Tuning a nanobody against a stress-response A/B barrel domain-containing protein

A glutamine projected from a helix of the target, a stress-response A/B barrel domain-containing protein, placing a polar amide in a site lined with valines and leucines. The binder facing it was a nanobody of 116 residues. Structures and binding changes alike were computed, and nothing was measured at the bench.

Target sequence: MSANLSASLRHVVLFAFKDAAGADEIDAIASDFATLKNAIPAVAGFEWGTNVSPEGLNQGFTHCFTLSFRSVEDRDAYLVHPEHQRFVSTLGGLLEKSLVIDYWAQEE

Starting nanobody sequence: QVQLVESGGGLVQPRGSLRLSCAASGFTFSEYVMSWYRQAPGKEREMVSTISTSGKVTNYSDSVKGRFTISRDNAKNTVYLHMNSLKPEDTAVYYCNADSFIDSPWGQGTQVTVSS

Structure prediction before any mutation:
Amino acid sequence: MSANLSASLRHVVLFAFKDAAGADEIDAIASDFATLKNAIPAVAGFEWGTNVSPEGLNQGFTHCFTLSFRSVEDRDAYLVHPEHQRFVSTLGGLLEKSLVIDYWAQEE
Amino acid sequence: QVQLVESGGGLVQPRGSLRLSCAASGFTFSEYVMSWYRQAPGKEREMVSTISTSGKVTNYSDSVKGRFTISRDNAKNTVYLHMNSLKPEDTAVYYCNADSFIDSPWGQGTQVTVSS
Repeated sequence: MSANLSASLRHVVLFAFKDAAGADEIDAIASDFATLKNAIPAVAGFEWGTNVSPEGLNQGFTHCFTLSFRSVEDRDAYLVHPEHQRFVSTLGGLLEKSLVIDYWAQEE
Repeated sequence: QVQLVESGGGLVQPRGSLRLSCAASGFTFSEYVMSWYRQAPGKEREMVSTISTSGKVTNYSDSVKGRFTISRDNAKNTVYLHMNSLKPEDTAVYYCNADSFIDSPWGQGTQVTVSS
């Protein structure tokens, strides 16, 4: 994981997949999402994982992807980038729902 | 129920101009990145241009860069494509869509025909 502390804008994306989505399709999506950090210069940091919380409070979300950006302009450049649009086009029909939170990381 | 209604297409001579509009409803338009796509006969649908939620950041395919301008009016739930210096290669059905992880339906599109 490369969390760049100077890139304090976080873009957090959670996915819940439909029951019909196969494990290989889901794995391919996670791998494809990870490629965006190298394809899109605006991405300053990227990490992801799957839910291991034991509390039963994940509300069906299983995958969490956290991107870091240096600015709002870089986050917007990521969102309009052709590689991002290509990635989003691969998700059709597989997601039950998604949740996205953007925030400025708080420093101590 | 998401609806996307494209309009403004027509028959135009080479080097001419058109302004396309896409009226959106059934979702909070101002929260979504919007894109224009096109599909020529026998070809796959391809991305043409994308605009951020605020309208301040845009992207264009190489084939239209410098000739087309995307814009949006969040008060009217509308995204636009101003097409200048049109070429026969721009002939296609044009569609708008939200950049969304949730499936959104395609509209019927608007036909742009550039005569040769």

Residues are numbered sequentially along each chain, not by an antibody convention. In the starting model, that glutamine, Gln85, formed a hydrogen bond with Asp99 in the nanobody's CDR3 loop. From the same loop, Phe101 entered a largely hydrophobic pocket between the target's helix and strands. CDR2 lay against the target's Asp76, Val80 and Pro82. Each design made one substitution in the parent, the best sequence up to that point.

Aspartate in place of Ser52, in CDR2, was predicted to be strongly deleterious. The serine had rested against the target's Asp76, whereas the variant could not be placed on the target with confidence. Repulsion between neighboring carboxylates was a likely cause, and the parent was retained.

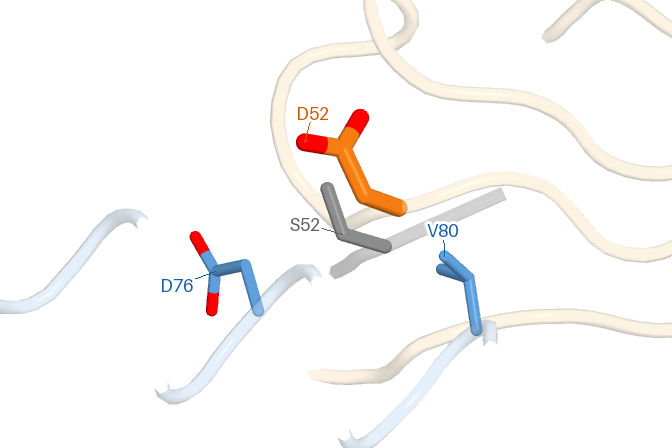
Aspartate in place of Ser52 near the target's Asp76 and Val80, with the old side chain gray, the new one orange and target residues blue. Only one of the repeated predictions is pictured each time, with dashes for its possible hydrogen bonds; the text follows the consensus of the predictions, so the two can differ.

Threonine in place of Ser100, in CDR3, was expected to leave affinity about the same. Both side chains only grazed the target's Val88, so the added methyl group had little to engage. A contact between framework Met47 and the target's Pro82 disappeared at no evident cost. Serine stayed.

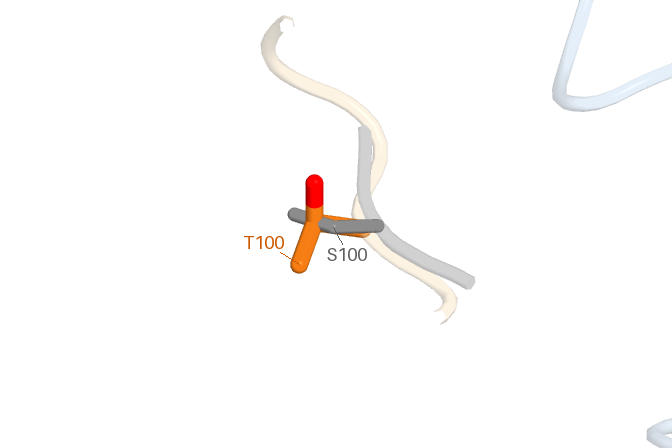
Threonine in place of Ser100, with no target residue close enough to be drawn.

With tyrosine in place of Thr50, in CDR2, a large reduction in affinity was expected. Threonine had sat against the target's Val80, but tyrosine yielded no reliable model of the complex. The space beside that helical residue was probably too shallow for a ring, and the design was dropped.

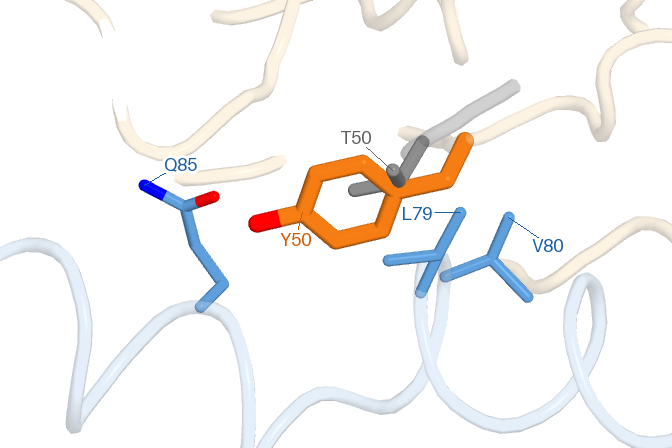
Tyrosine in place of Thr50, with the target's Leu79, Val80 and Gln85.

Histidine in place of Asp99 was predicted to be beneficial. Like aspartate, it lay against the target's Gln85 and formed a hydrogen bond with it, while the Met47 contact with Pro82 was lost. These contacts did not explain the gain, although a largely neutral side chain may have been easier to bury than a carboxylate. The His99 design became the parent.

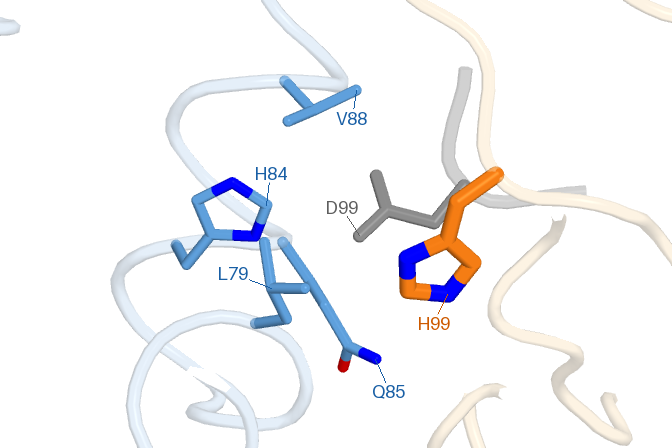
Histidine in place of Asp99, with the target's Leu79, His84, Gln85 and Val88.

The next design, proline in place of Phe101, was expected to reduce affinity. The phenyl ring had reached the target's Val13, Phe15, Ser98 and Val100 on the strands, Val88 and Leu91 on the helix, and Leu95 in a loop. Proline merely brushed Val88, Leu91, Gly92, Leu95 and Ser98. It apparently left the depth of the pocket empty, and phenylalanine was kept.

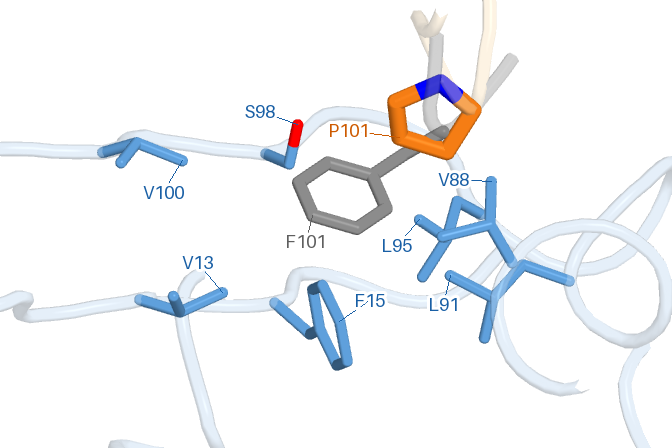
Proline in place of Phe101, with the target's Val13, Phe15, Val88, Leu91, Leu95, Ser98 and Val100.

Tyrosine in place of Phe101 was predicted to be neutral. Its ring met the same pocket residues as phenylalanine, and Met47 regained its contact with the target's Pro82. The pocket seemed to tolerate the extra hydroxyl without rewarding it, so the parent did not change.

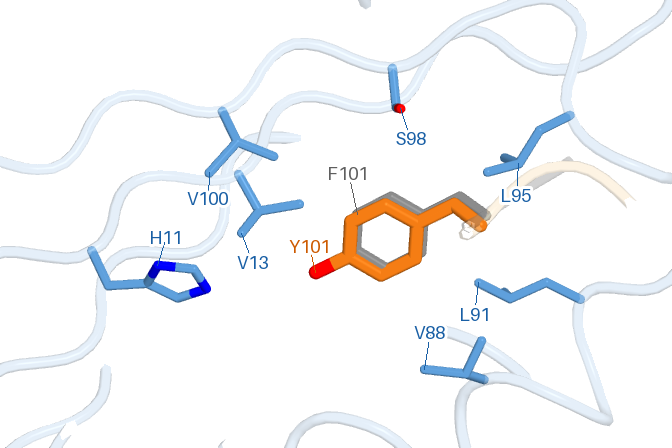
Tyrosine in place of Phe101, with the target's His11, Val13, Val88, Leu91, Leu95, Ser98 and Val100.

For glutamine in place of Phe101, the prediction was deleterious. Of the pocket contacts, only that with the target's Leu91 survived, and a new hydrogen bond from the binder's His99 to the target's His84 did not make up the difference. A flexible polar amide was presumably a poor substitute for a broad aromatic face. Phe101 remained.

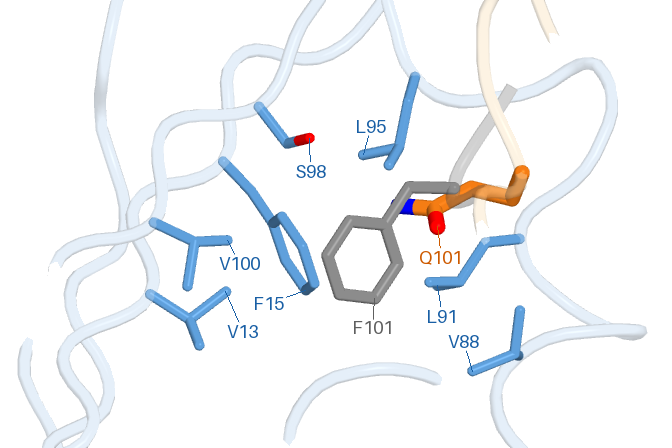
Glutamine in place of Phe101, with the target's Val13, Phe15, Val88, Leu91, Leu95, Ser98 and Val100.

Phenylalanine in place of Thr50 was expected to reduce affinity sharply and was discarded. Where threonine had fitted against the target's Val80, the ring gave no dependable binding arrangement. Because phenylalanine lacks tyrosine's hydroxyl and fared similarly, the bulk they share was the likelier obstacle.

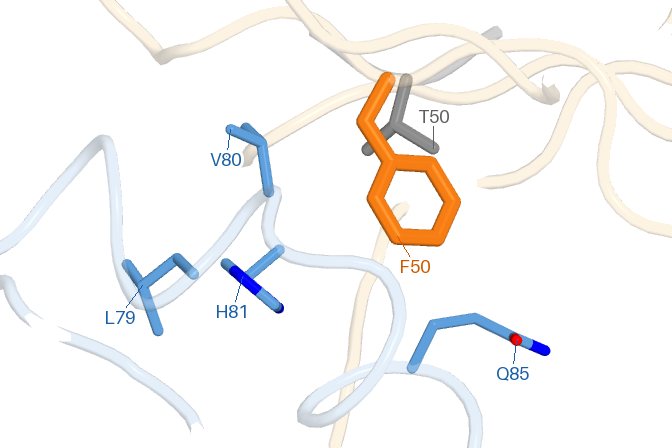
Phenylalanine in place of Thr50, with the target's Leu79, Val80, His81 and Gln85.

Valine in place of Thr50 was predicted to be deleterious, though less severely than the rings. It preserved the contact with the target's Val80 and added one with Gln85. Valine has nearly the shape of threonine but carries a methyl group instead of the hydroxyl, which suggested that a small polar group mattered more here than added nonpolar contact. Threonine was retained.

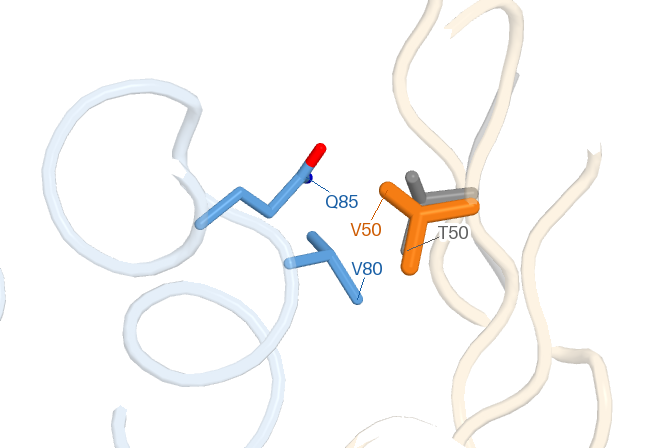
Valine in place of Thr50, with the target's Val80 and Gln85.

A design with glutamine in place of Thr50 was predicted to be highly deleterious. Threonine's fit against the target's Val80 gave way to an uncertain model of the complex. Polarity alone was evidently insufficient, probably because the longer side chain needed more room than was available. The parent stood.

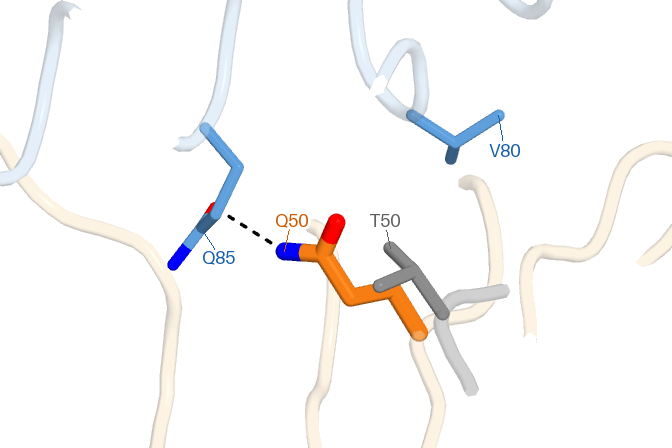
Glutamine in place of Thr50, with the target's Val80 and Gln85.

Tryptophan in place of Val57, in CDR2, was expected to cause a large loss of affinity. In the parent, valine lay against the target's Asp76 and Ala77, but with tryptophan no trustworthy placement emerged. The indole may have crowded the helix and disturbed the seating of the loop. It was not carried forward.

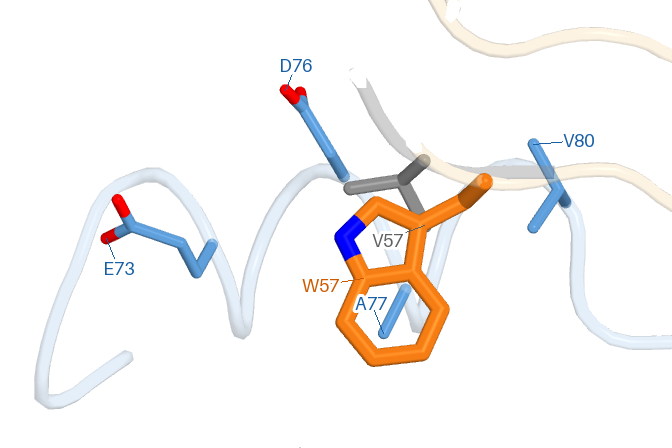
Tryptophan in place of Val57, with the target's Glu73, Asp76, Ala77 and Val80.

Arginine in place of Ser100 was expected to enhance affinity. Like serine and threonine, it made only glancing contact with the target's Val88. Elsewhere, the binder's Met47 met Pro82 again, and its Phe101 lost contact with the target's Val100. The contacts offered no clear reason for the gain, and arginine formed no salt bridge with the target in the model. This design, carrying His99 and Arg100, became the parent.

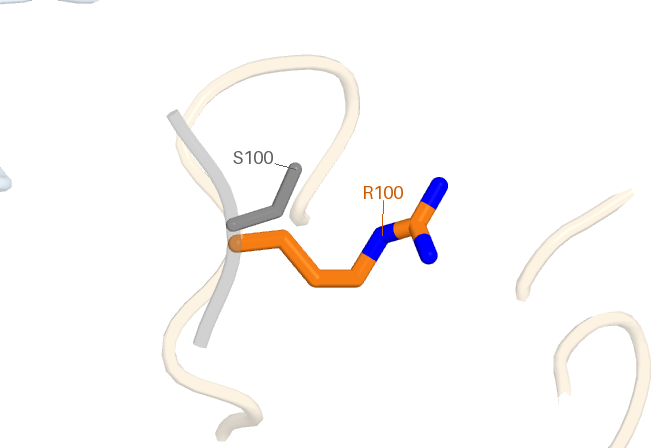
Arginine in place of Ser100, with no target residue near enough to be shown.

Leucine in place of His99 was predicted to be beneficial. It gave up histidine's hydrogen bond to the target's Gln85 but stayed against that residue and extended its contacts to His84 and Val88. Covering this stretch of helix with a branched nonpolar side chain appeared to be worth more than the hydrogen bond. Leu99 joined Arg100 in the new parent.

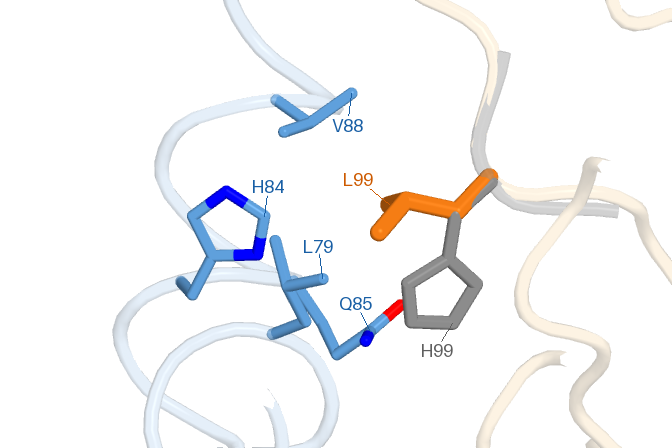
Leucine in place of His99, with the target's Leu79, His84, Gln85 and Val88.

With proline in place of Val57, the predicted effect was strongly deleterious. Valine had contacted the target's Asp76, while the variant gave no credible complex. Proline restricts the backbone and removes its amide hydrogen, so it may have distorted CDR2. Valine was kept.

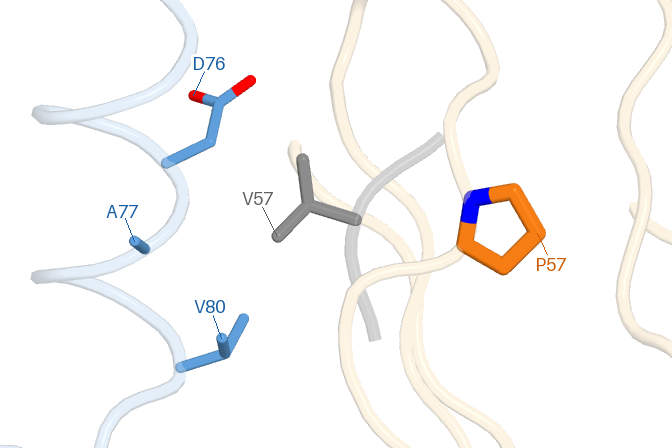
Proline in place of Val57, with the target's Asp76, Ala77 and Val80.

Serine in place of Leu99 was expected to reduce affinity. It restored a hydrogen bond to the target's Gln85 but gave up leucine's packing against His84, Gln85 and Val88. This supported the inference that covering the helix mattered more than hydrogen bonding from this position, and leucine remained.

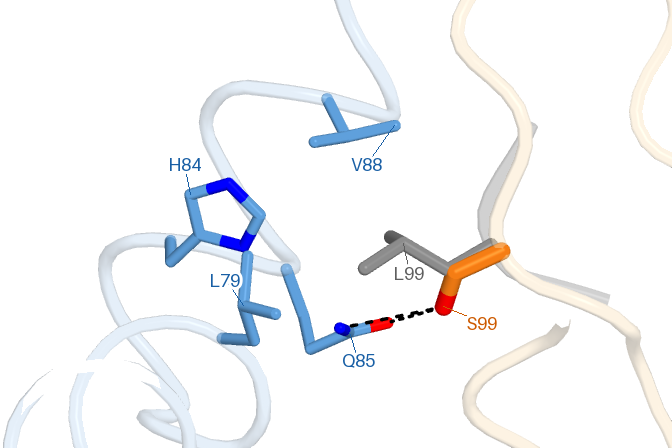
Serine in place of Leu99, with the target's Leu79, His84, Gln85 and Val88.

Serine in place of Thr50 was expected to enhance affinity. It kept the contact with the target's Val80 and added a hydrogen bond to that residue's backbone. The binder's Val33, in CDR1, also reached Val80, while its Asn59 lost contact with Pro82. Removing the methyl group may have let the hydroxyl approach the backbone more closely, consistent with the results for valine and the larger residues. The Ser50 design became the parent.

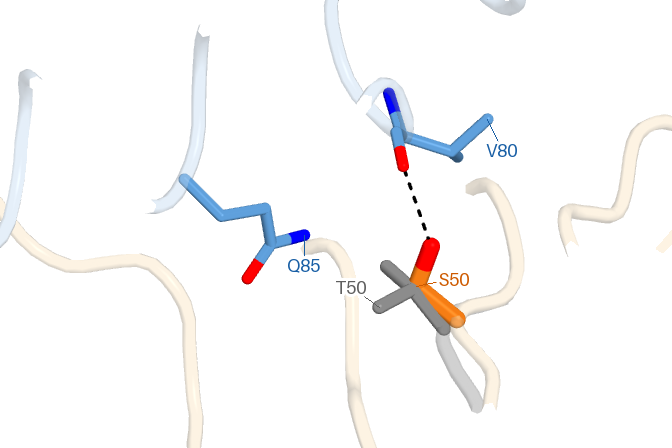
Serine in place of Thr50, with the target's Val80 and Gln85.

For phenylalanine in place of Leu99, a large reduction in affinity was expected. The ring still lay against the target's Gln85 and Val88 but lost His84. That difference seemed small for so large an effect, and the rigid ring may simply have fitted the space poorly. Hydrophobicity alone did not suffice, and Leu99 was kept.

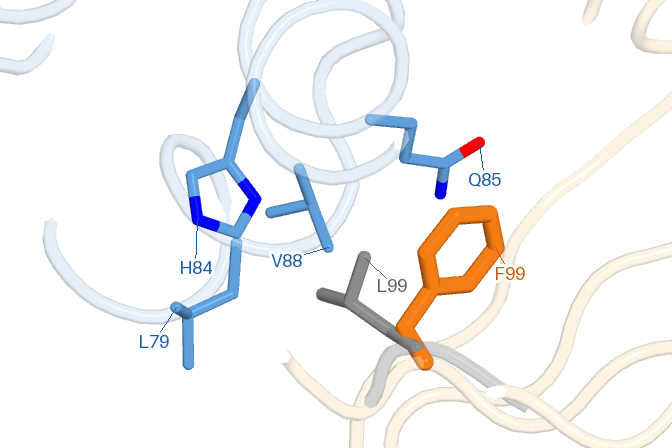
Phenylalanine in place of Leu99, with the target's Leu79, His84, Gln85 and Val88.

Phenylalanine in place of Ser50 was predicted to be strongly deleterious. On this parent the ring could be modelled against the target's Val80 and Gln85, but the hydrogen bond to the Val80 backbone vanished. So did a hydrogen bond that the binder's Ser35 had been making with Gln85. The ring apparently disrupted the polar contacts around it, and serine was retained.

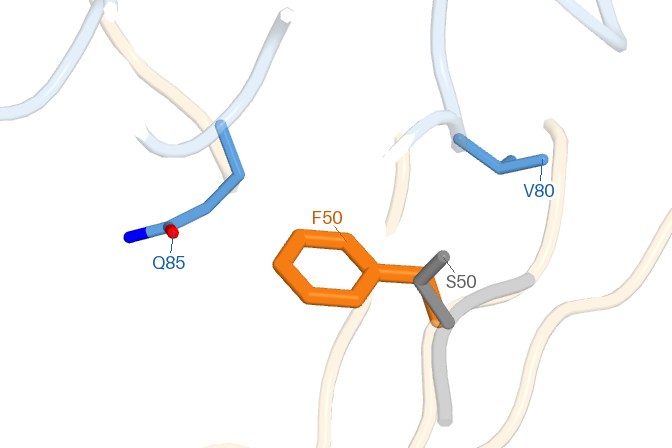
Phenylalanine in place of Ser50, with the target's Val80 and Gln85.

The best design overall carried Ser50, Leu99 and Arg100. Its predicted binding was far better than that of the starting nanobody, and its interface was modelled with confidence.

Final nanobody sequence: QVQLVESGGGLVQPRGSLRLSCAASGFTFSEYVMSWYRQAPGKEREMVSSISTSGKVTNYSDSVKGRFTISRDNAKNTVYLHMNSLKPEDTAVYYCNALRFIDSPWGQGTQVTVSS

In this model, the target's Gln85 formed hydrogen bonds with the binder's Ser35 and Tyr37, so it had polar partners even with leucine at position 99. Phe101 occupied the full pocket, and the neighboring Ile102 lay against the target's Leu95 and Lys97.

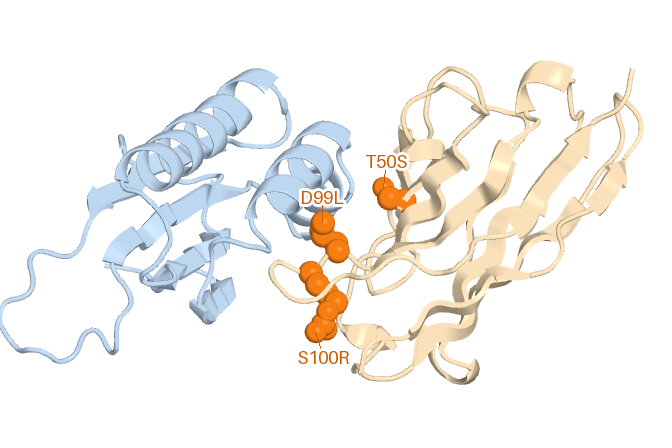
The whole final complex, with the target pale blue, the binder pale orange and the side chains that differ from the start as orange spheres.

Taken together, the predictions favored an aromatic residue, phenylalanine or tyrosine, at binder position 101 to fill the pocket around the target's Val13, Phe15, Leu91 and Leu95, and disfavored proline and glutamine there. At position 99 they favored leucine, a medium-sized aliphatic side chain covering His84, Gln85 and Val88, over both polar residues and a phenyl ring. Position 50 was best served by serine, small enough to sit against Val80 and able to bond to its backbone, while aromatic rings and glutamine were the choices most to be avoided. Near the target's Asp76, the predictions supported keeping Ser52 and Val57, and argued against a negative charge at the former and tryptophan or proline at the latter. They also favored arginine at position 100, although its contacts did not reveal why.